Researcher: How does a binder cover exposed isoleucines when lysines, arginines and glutamates crowd around them? That is the problem at this site on a phage-type transcriptional regulator.

The target sequence is: MGINLKIFRIKKGLKQQELADRVGISRYYLSNLETGKANNPSNDLMIKLSRALDTTVEELFFSKED

The starting 90-residue minibinder is: SNNEEDEYEDVVVLIFLKLPPKAFRKFYRAMKKAKSLKERIKIARKIMKLTRKDKKIRRLAKKIGIKRLAKILYKIMKLIAKYNAEFFNQ

Modeller: It must reconcile burying hydrocarbon with keeping charges paired or solvated. All the structures and binding outcomes we discuss are computed, not measured.

Researcher: Does the binder replacement Leu17Gln make it bind better?

Modeller: No, predicted binding is far worse, so the start stays. Leu17, in helix 1, rests against target Lys11, and with glutamine the binder has no reliable placement. A polar amide probably suits lysine's hydrocarbon stem less well.

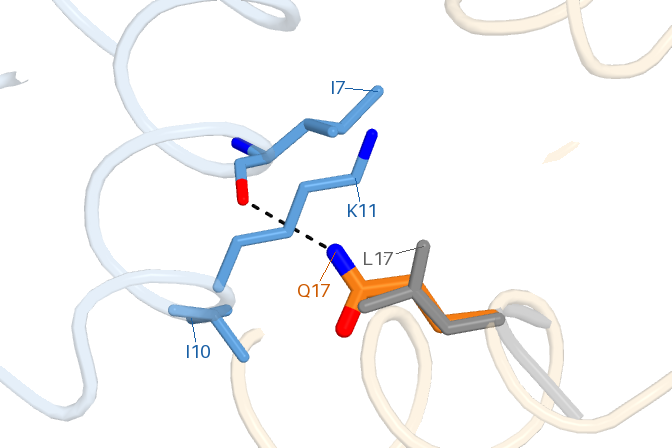
Leu17Gln, with the old side chain gray, the new one orange, and target Ile7, Ile10 and Lys11 blue. In every panel, a dashed line is a polar contact in that particular model; the description keeps to bonds found in a majority of the models.

Researcher: Do Glu9Arg, Ile80Met and Tyr83Ile together sacrifice binding strength?

Modeller: Yes, modelled strength falls sharply and the pose becomes uncertain. Glu9 pairs with target Lys6, which arginine might repel. In helix 5, Tyr83 covers target Ile3, while Ile80 grazes target Ile3 and Ile7. Any of the replacements could contribute.

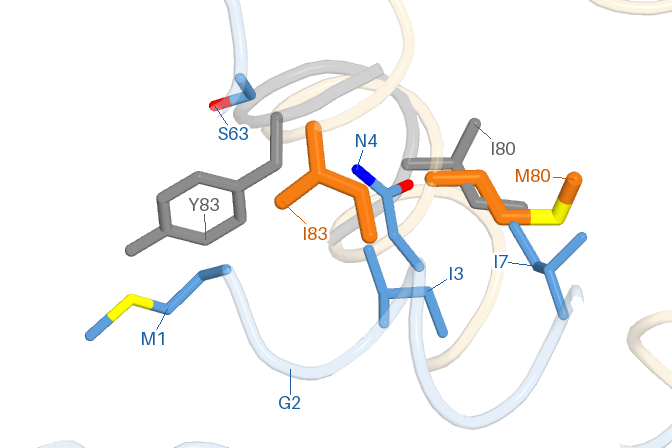
Tyr83Ile and Ile80Met, overlaid on the earlier pose near target Ile3 and Ile7.

Researcher: Would Asn3Gln with Leu79Lys count as affinity maturation?

Modeller: Yes, predicted affinity rises, and both carry forward. Gln3 still lies against target Arg27 but lacks asparagine's hydrogen bond. Lys79 touches target Ile3 as leucine does, presumably through its methylenes. These contacts don't explain the gain.

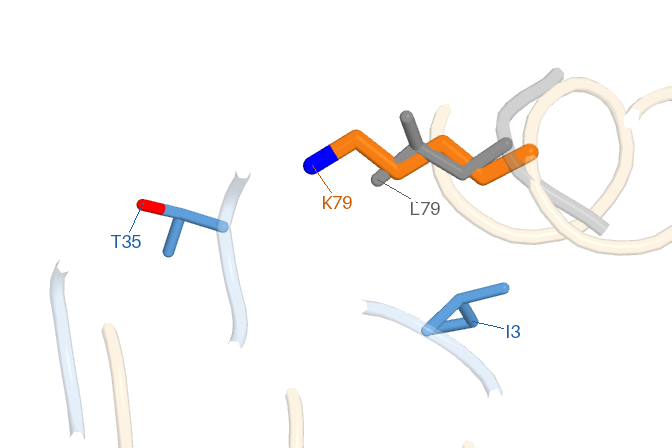
Leu79Lys beside target Ile3 and Thr35.

Researcher: Does adding Phe88Leu improve binding?

Modeller: Yes, computed binding improves, making this candidate the best design so far. Neither residue holds a steady target contact from helix 6, but binder Leu17 now meets target Ile10, and binder Asn84 settles against target Asn4. The benefit may be indirect.

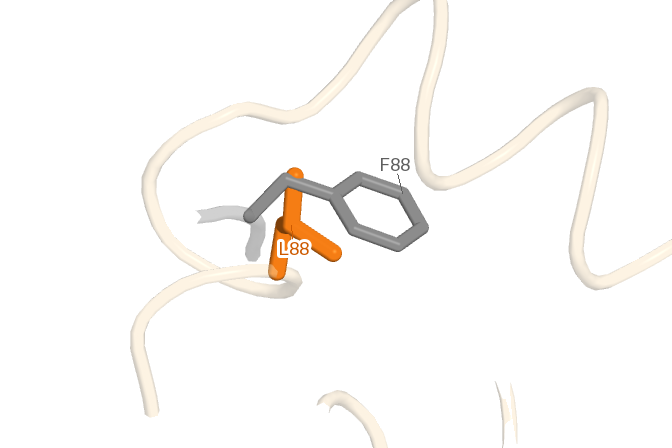
Phe88Leu, with no target residue close enough to draw.

Researcher: Do Gln3Leu and Lys82Tyr cost strength?

Modeller: Yes, predicted strength drops. Leu3 still touches target Arg27, and position 82 only brushes target Glu65 either way. The packing just gained by Leu17 and Asn84 disappears, though neither replacement can be singled out.

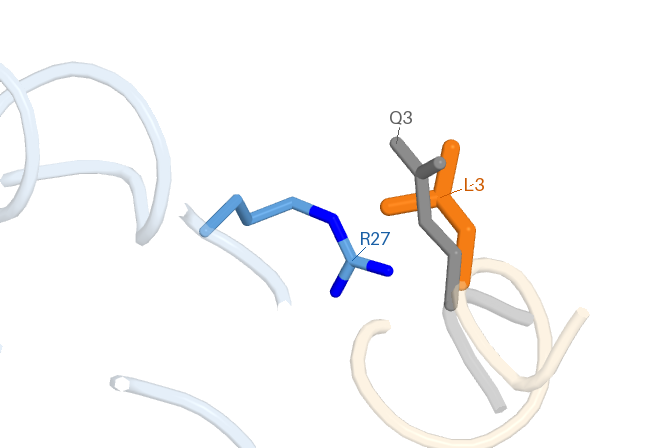
Gln3Leu beside target Arg27.

Researcher: Would Asp6Lys with Ala85Tyr mature affinity?

Modeller: No, modelled affinity erodes severely, with no dependable pose. Asp6 lies against target Gln16, forms a salt bridge with target Arg27 and hydrogen-bonds to target Ser31. Reversing its charge plausibly disrupts this network, although enlarging Ala85 against target Glu65 could also hurt.

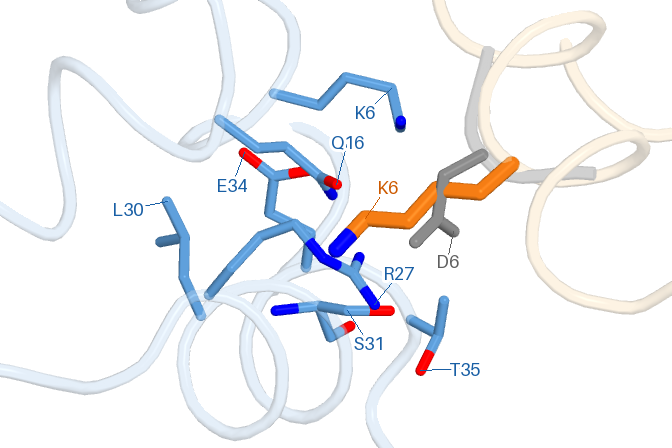
Asp6Lys, overlaid on the earlier pose near target Gln16, Arg27 and Ser31.

Researcher: Does the candidate with Ala81Pro and Phe87Asp bind better?

Modeller: No, it is predicted to bind far worse. Pro81 gains contact with target Glu65 but may distort helix 5. Phe87 covers target Ile7, whereas Asp87 merely skims target Lys11. Binder Ile80, Tyr83 and Asn84 also lose their packing, suggesting that this whole region loosens.

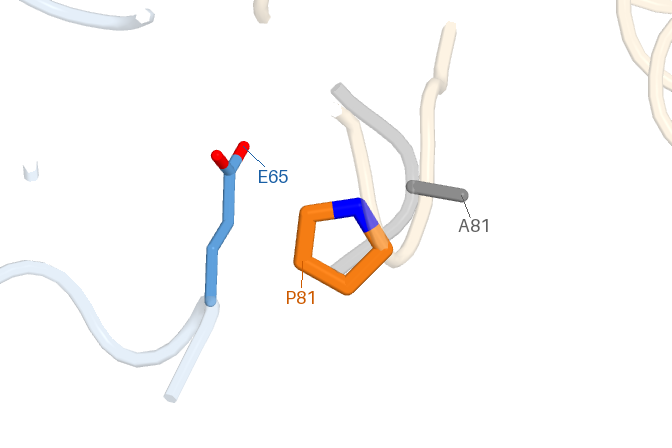
Ala81Pro beside target Glu65.

Researcher: Is strength sacrificed by Glu9Arg with Tyr83Arg?

Modeller: Yes, the computed loss is large, and placement is uncertain. In the best design so far, Glu9 hardly reaches target Lys6, while Tyr83 rests on target Met1 and Ile3 and makes a backbone hydrogen bond with target Asn4. Both candidates containing Arg9 also remove Tyr83, so charge repulsion and lost aromatic packing remain inseparable explanations.

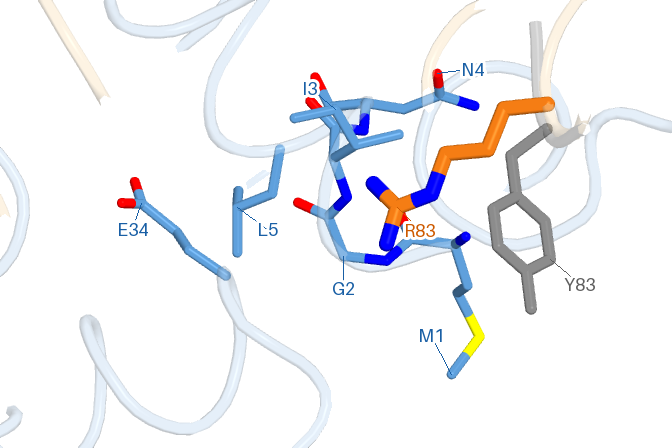
Tyr83Arg, overlaid on the earlier pose near target Met1, Ile3 and Asn4.

Researcher: Are Gln3Asn and Glu86Pro an affinity-maturing pair?

Modeller: No, predicted affinity declines. Asn3 keeps contact with target Arg27, and Pro86 removes a negative charge near target Glu59. Proline's strain on helix 6 may outweigh that relief, or the return to asparagine may matter.

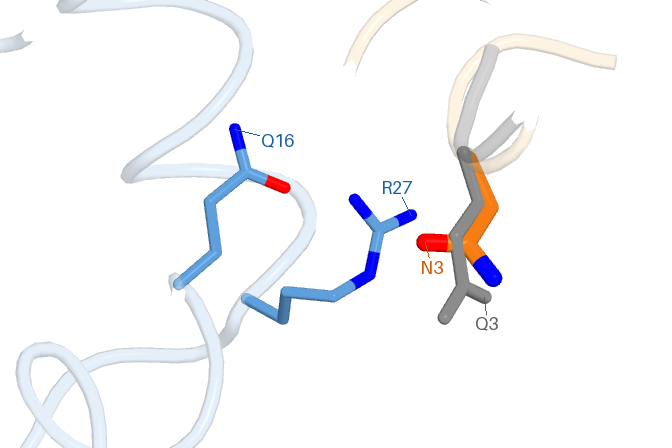
Gln3Asn beside target Gln16 and Arg27.

Researcher: Does Gln3Asn with Val13Glu strengthen binding?

Modeller: No, modelled binding is much weaker, without a convincing pose. Val13 nestles among target Lys6, Ile7 and Ile10. Burying a carboxylate against those isoleucines is probably costly, though this candidate doesn't isolate that effect.

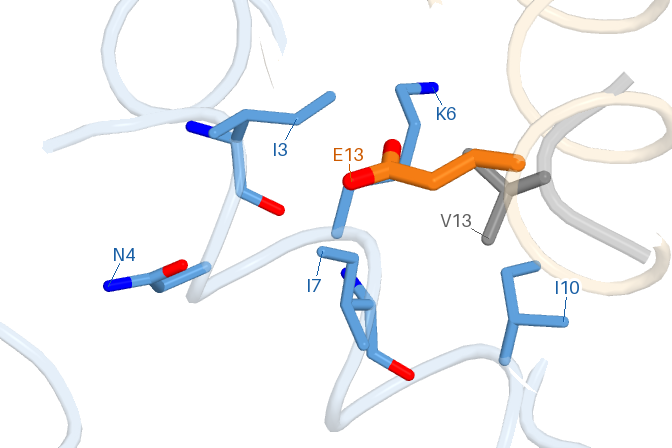
Val13Glu, overlaid on the earlier pose near target Lys6, Ile7 and Ile10.

Researcher: Does Asp10Phe give up strength?

Modeller: Yes, predicted strength collapses, and no trustworthy pose emerges. Asp10 forms salt bridges with target Lys6 and Arg9 and touches target Ile10. Despite nearby target Glu34, a small acid apparently fits this spot much better than a bulky, uncharged ring.

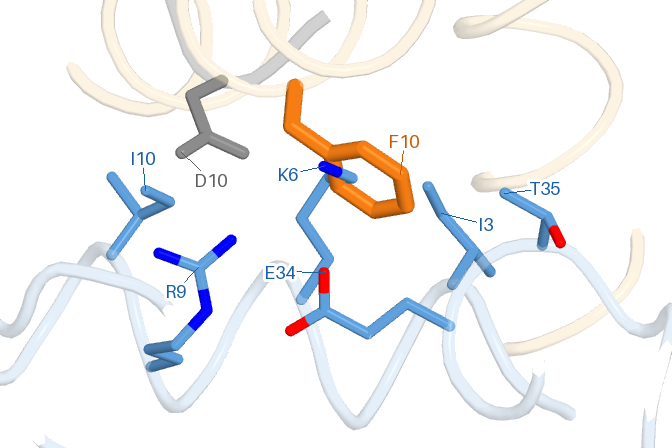
Asp10Phe, overlaid on the earlier pose near target Lys6, Arg9, Ile10 and Glu34.

Researcher: Would Asp6Pro with Lys82Asn mature affinity?

Modeller: No, computed affinity falls steeply, leaving the pose unresolved. Proline cannot reproduce Asp6's bonds to target Arg27 and Ser31, and may disturb helix 1. Lys82 scarcely meets target Glu65, so position 6 is the likelier cause, though unproven.

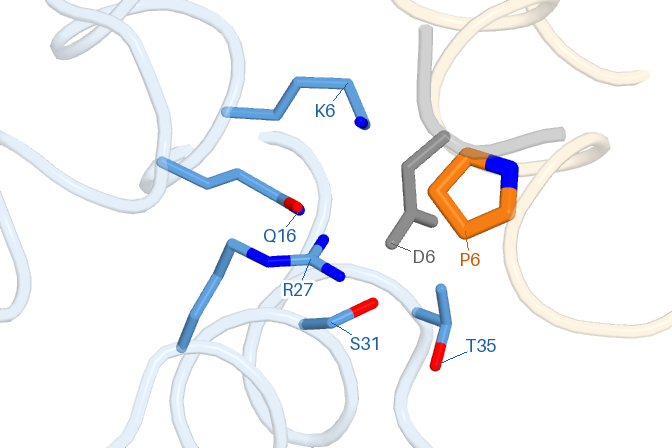
Asp6Pro beside target Gln16, Arg27 and Ser31.

Researcher: Does Ile72Val help binding?

Modeller: No, predicted binding stays about the same, and Ile72 remains. Neither side chain steadily contacts the target from this helix 5 position, which may be why trimming a carbon matters little.

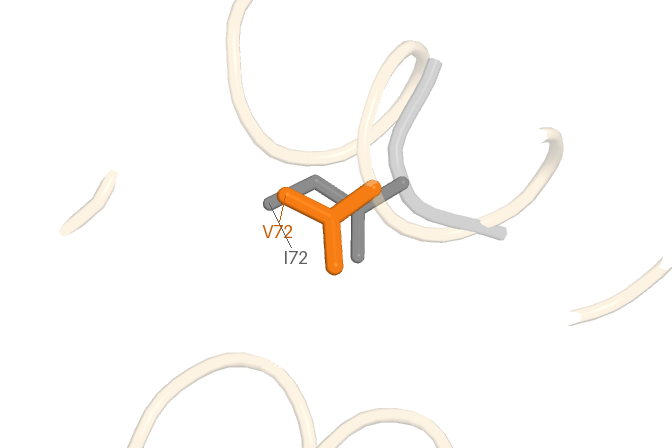
Ile72Val, with no target residue close enough to draw.

Researcher: Does Asp6Glu sacrifice strength?

Modeller: Yes, modelled strength decreases. Glu6 retains the salt bridge to target Arg27 and hydrogen bond to target Ser31, while a hydrogen bond replaces the packing against target Gln16. The contacts don't clearly explain the loss; perhaps the longer chain pays more to hold still.

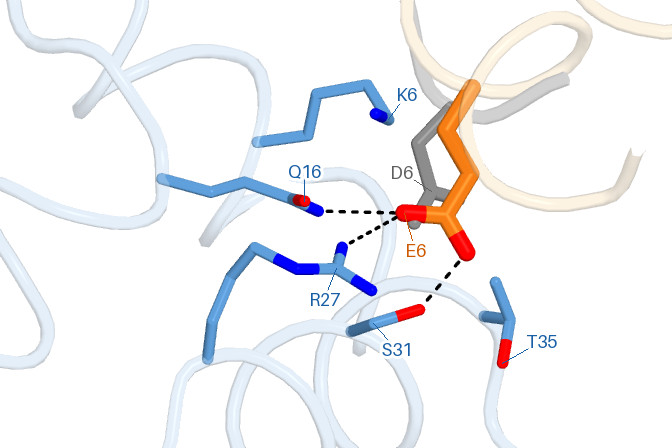
Asp6Glu beside target Gln16, Arg27 and Ser31.

Researcher: Would Gln3Asn with Asn84Arg qualify as affinity maturation?

Modeller: No, predicted affinity erodes greatly. Asn3 regains its hydrogen bond to target Arg27, but Arg84 loses the loop's hydrogen bond and packing with target Asn4, and binder Ile80 leaves target Ile7. Arginine may be too long here, though its effect isn't isolated.

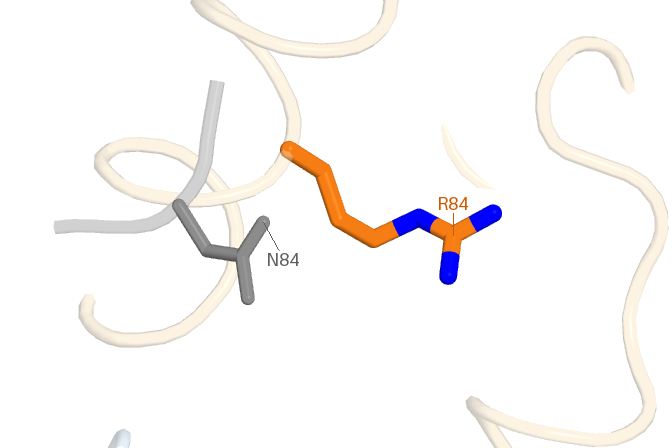
Asn84Arg, with the old binder overlaid on the new pose and no target residue close enough to draw.

Researcher: Do Leu73Met, Phe87Tyr and Asn89Leu make it bind better?

Modeller: Yes, predicted binding goes up, and all three carry forward. Tyr87 trades phenylalanine's contact with target Ile7 for packing against target Lys64 and a hydrogen bond to target Glu59, plausibly through its hydroxyl. Positions 73 and 89 lack steady target contacts before and after, but could contribute indirectly.

Elsewhere, binder Glu9 pairs with target Lys6, binder Leu88 meets target Asn4, and binder Asn84 switches from that asparagine to the backbone of target Lys64. Binder Leu17 loses target Ile10.

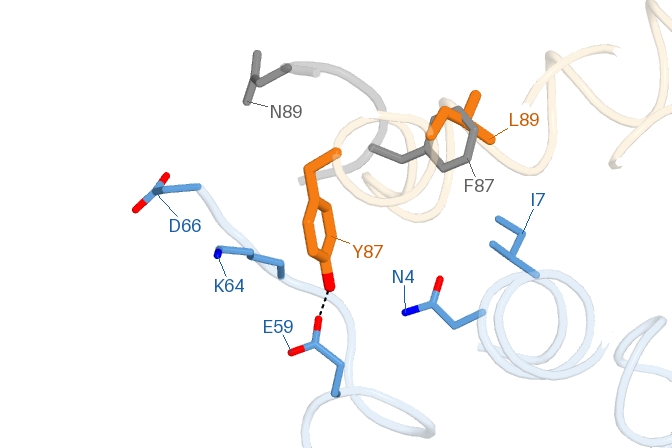
Phe87Tyr and Asn89Leu, with target Asn4, Ile7, Glu59 and Lys64.

Researcher: Do Lys22Arg, Lys79Gln and Leu88Asn cost strength?

Modeller: Yes, computed strength falls. Loop position 22 has no steady target contact either way, and Gln79 still touches target Ile3. Leu88 now lies against target Asn4, Ile7 and Phe8, with a backbone hydrogen bond to target Lys11, whereas Asn88 only grazes target Glu65.

The pose shifts: binder Tyr83 and Asn84 gain hydrogen bonds to target Asn4, but Asn84 releases target Lys64, and Tyr87 loses both its partners. Losing leucine's hydrophobic surface is a plausible cause, though the other replacements may contribute.

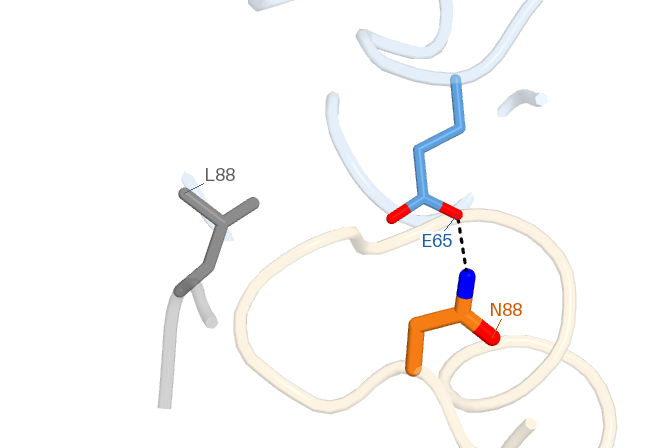
Leu88Asn near target Glu65, with the old binder overlaid on the new pose.

Researcher: Which candidate ranks highest overall?

Modeller: The one carrying Asn3Gln, Leu73Met, Leu79Lys, Phe87Tyr, Phe88Leu and Asn89Leu. It is predicted to bind far better than the start, with a confidently modelled interface.

Its sequence is: SNQEEDEYEDVVVLIFLKLPPKAFRKFYRAMKKAKSLKERIKIARKIMKLTRKDKKIRRLAKKIGIKRLAKIMYKIMKKIAKYNAEYLLQ

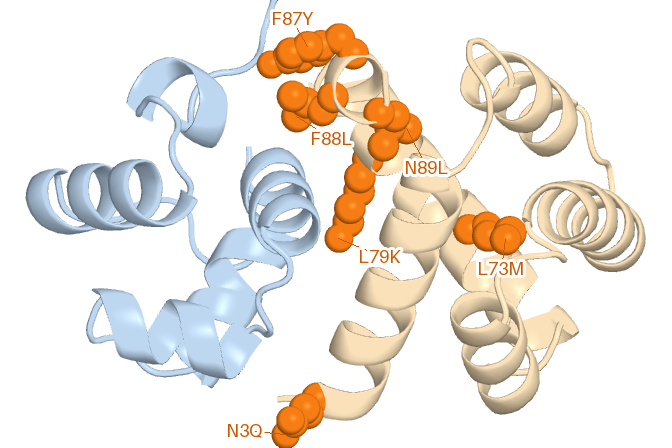
The whole final complex, with the target pale blue, the binder pale orange and side chains differing from the start as orange spheres.

Researcher: What does this target want from a binder?

Modeller: Along binder helix 1, the predictions favor acids followed by hydrophobic residues. Asp6 serves target Gln16, Arg27 and Ser31; Asp10 pairs with target Lys6 and Arg9, with Glu9 also reaching that lysine. Val13, Leu14 and Leu17 cover the patch around target Ile7, Ile10 and Lys11.

Further along the binder, they favor hydrocarbon surface from Ile76, Lys79 and Tyr83 against target Ile3, a small hydrogen-bonding residue at 84, tyrosine at 87 toward target Glu59, and leucine at 88 against target Ile7 and Phe8.

Single replacements argue against lengthening Asp6, putting a hydrophobic ring at 10 or making 17 polar. Combined replacements argue, less certainly, against positive charge at 6, 9, 83 or 84, acids at 13 or 87, a polar residue at 88, and proline in the interface helices.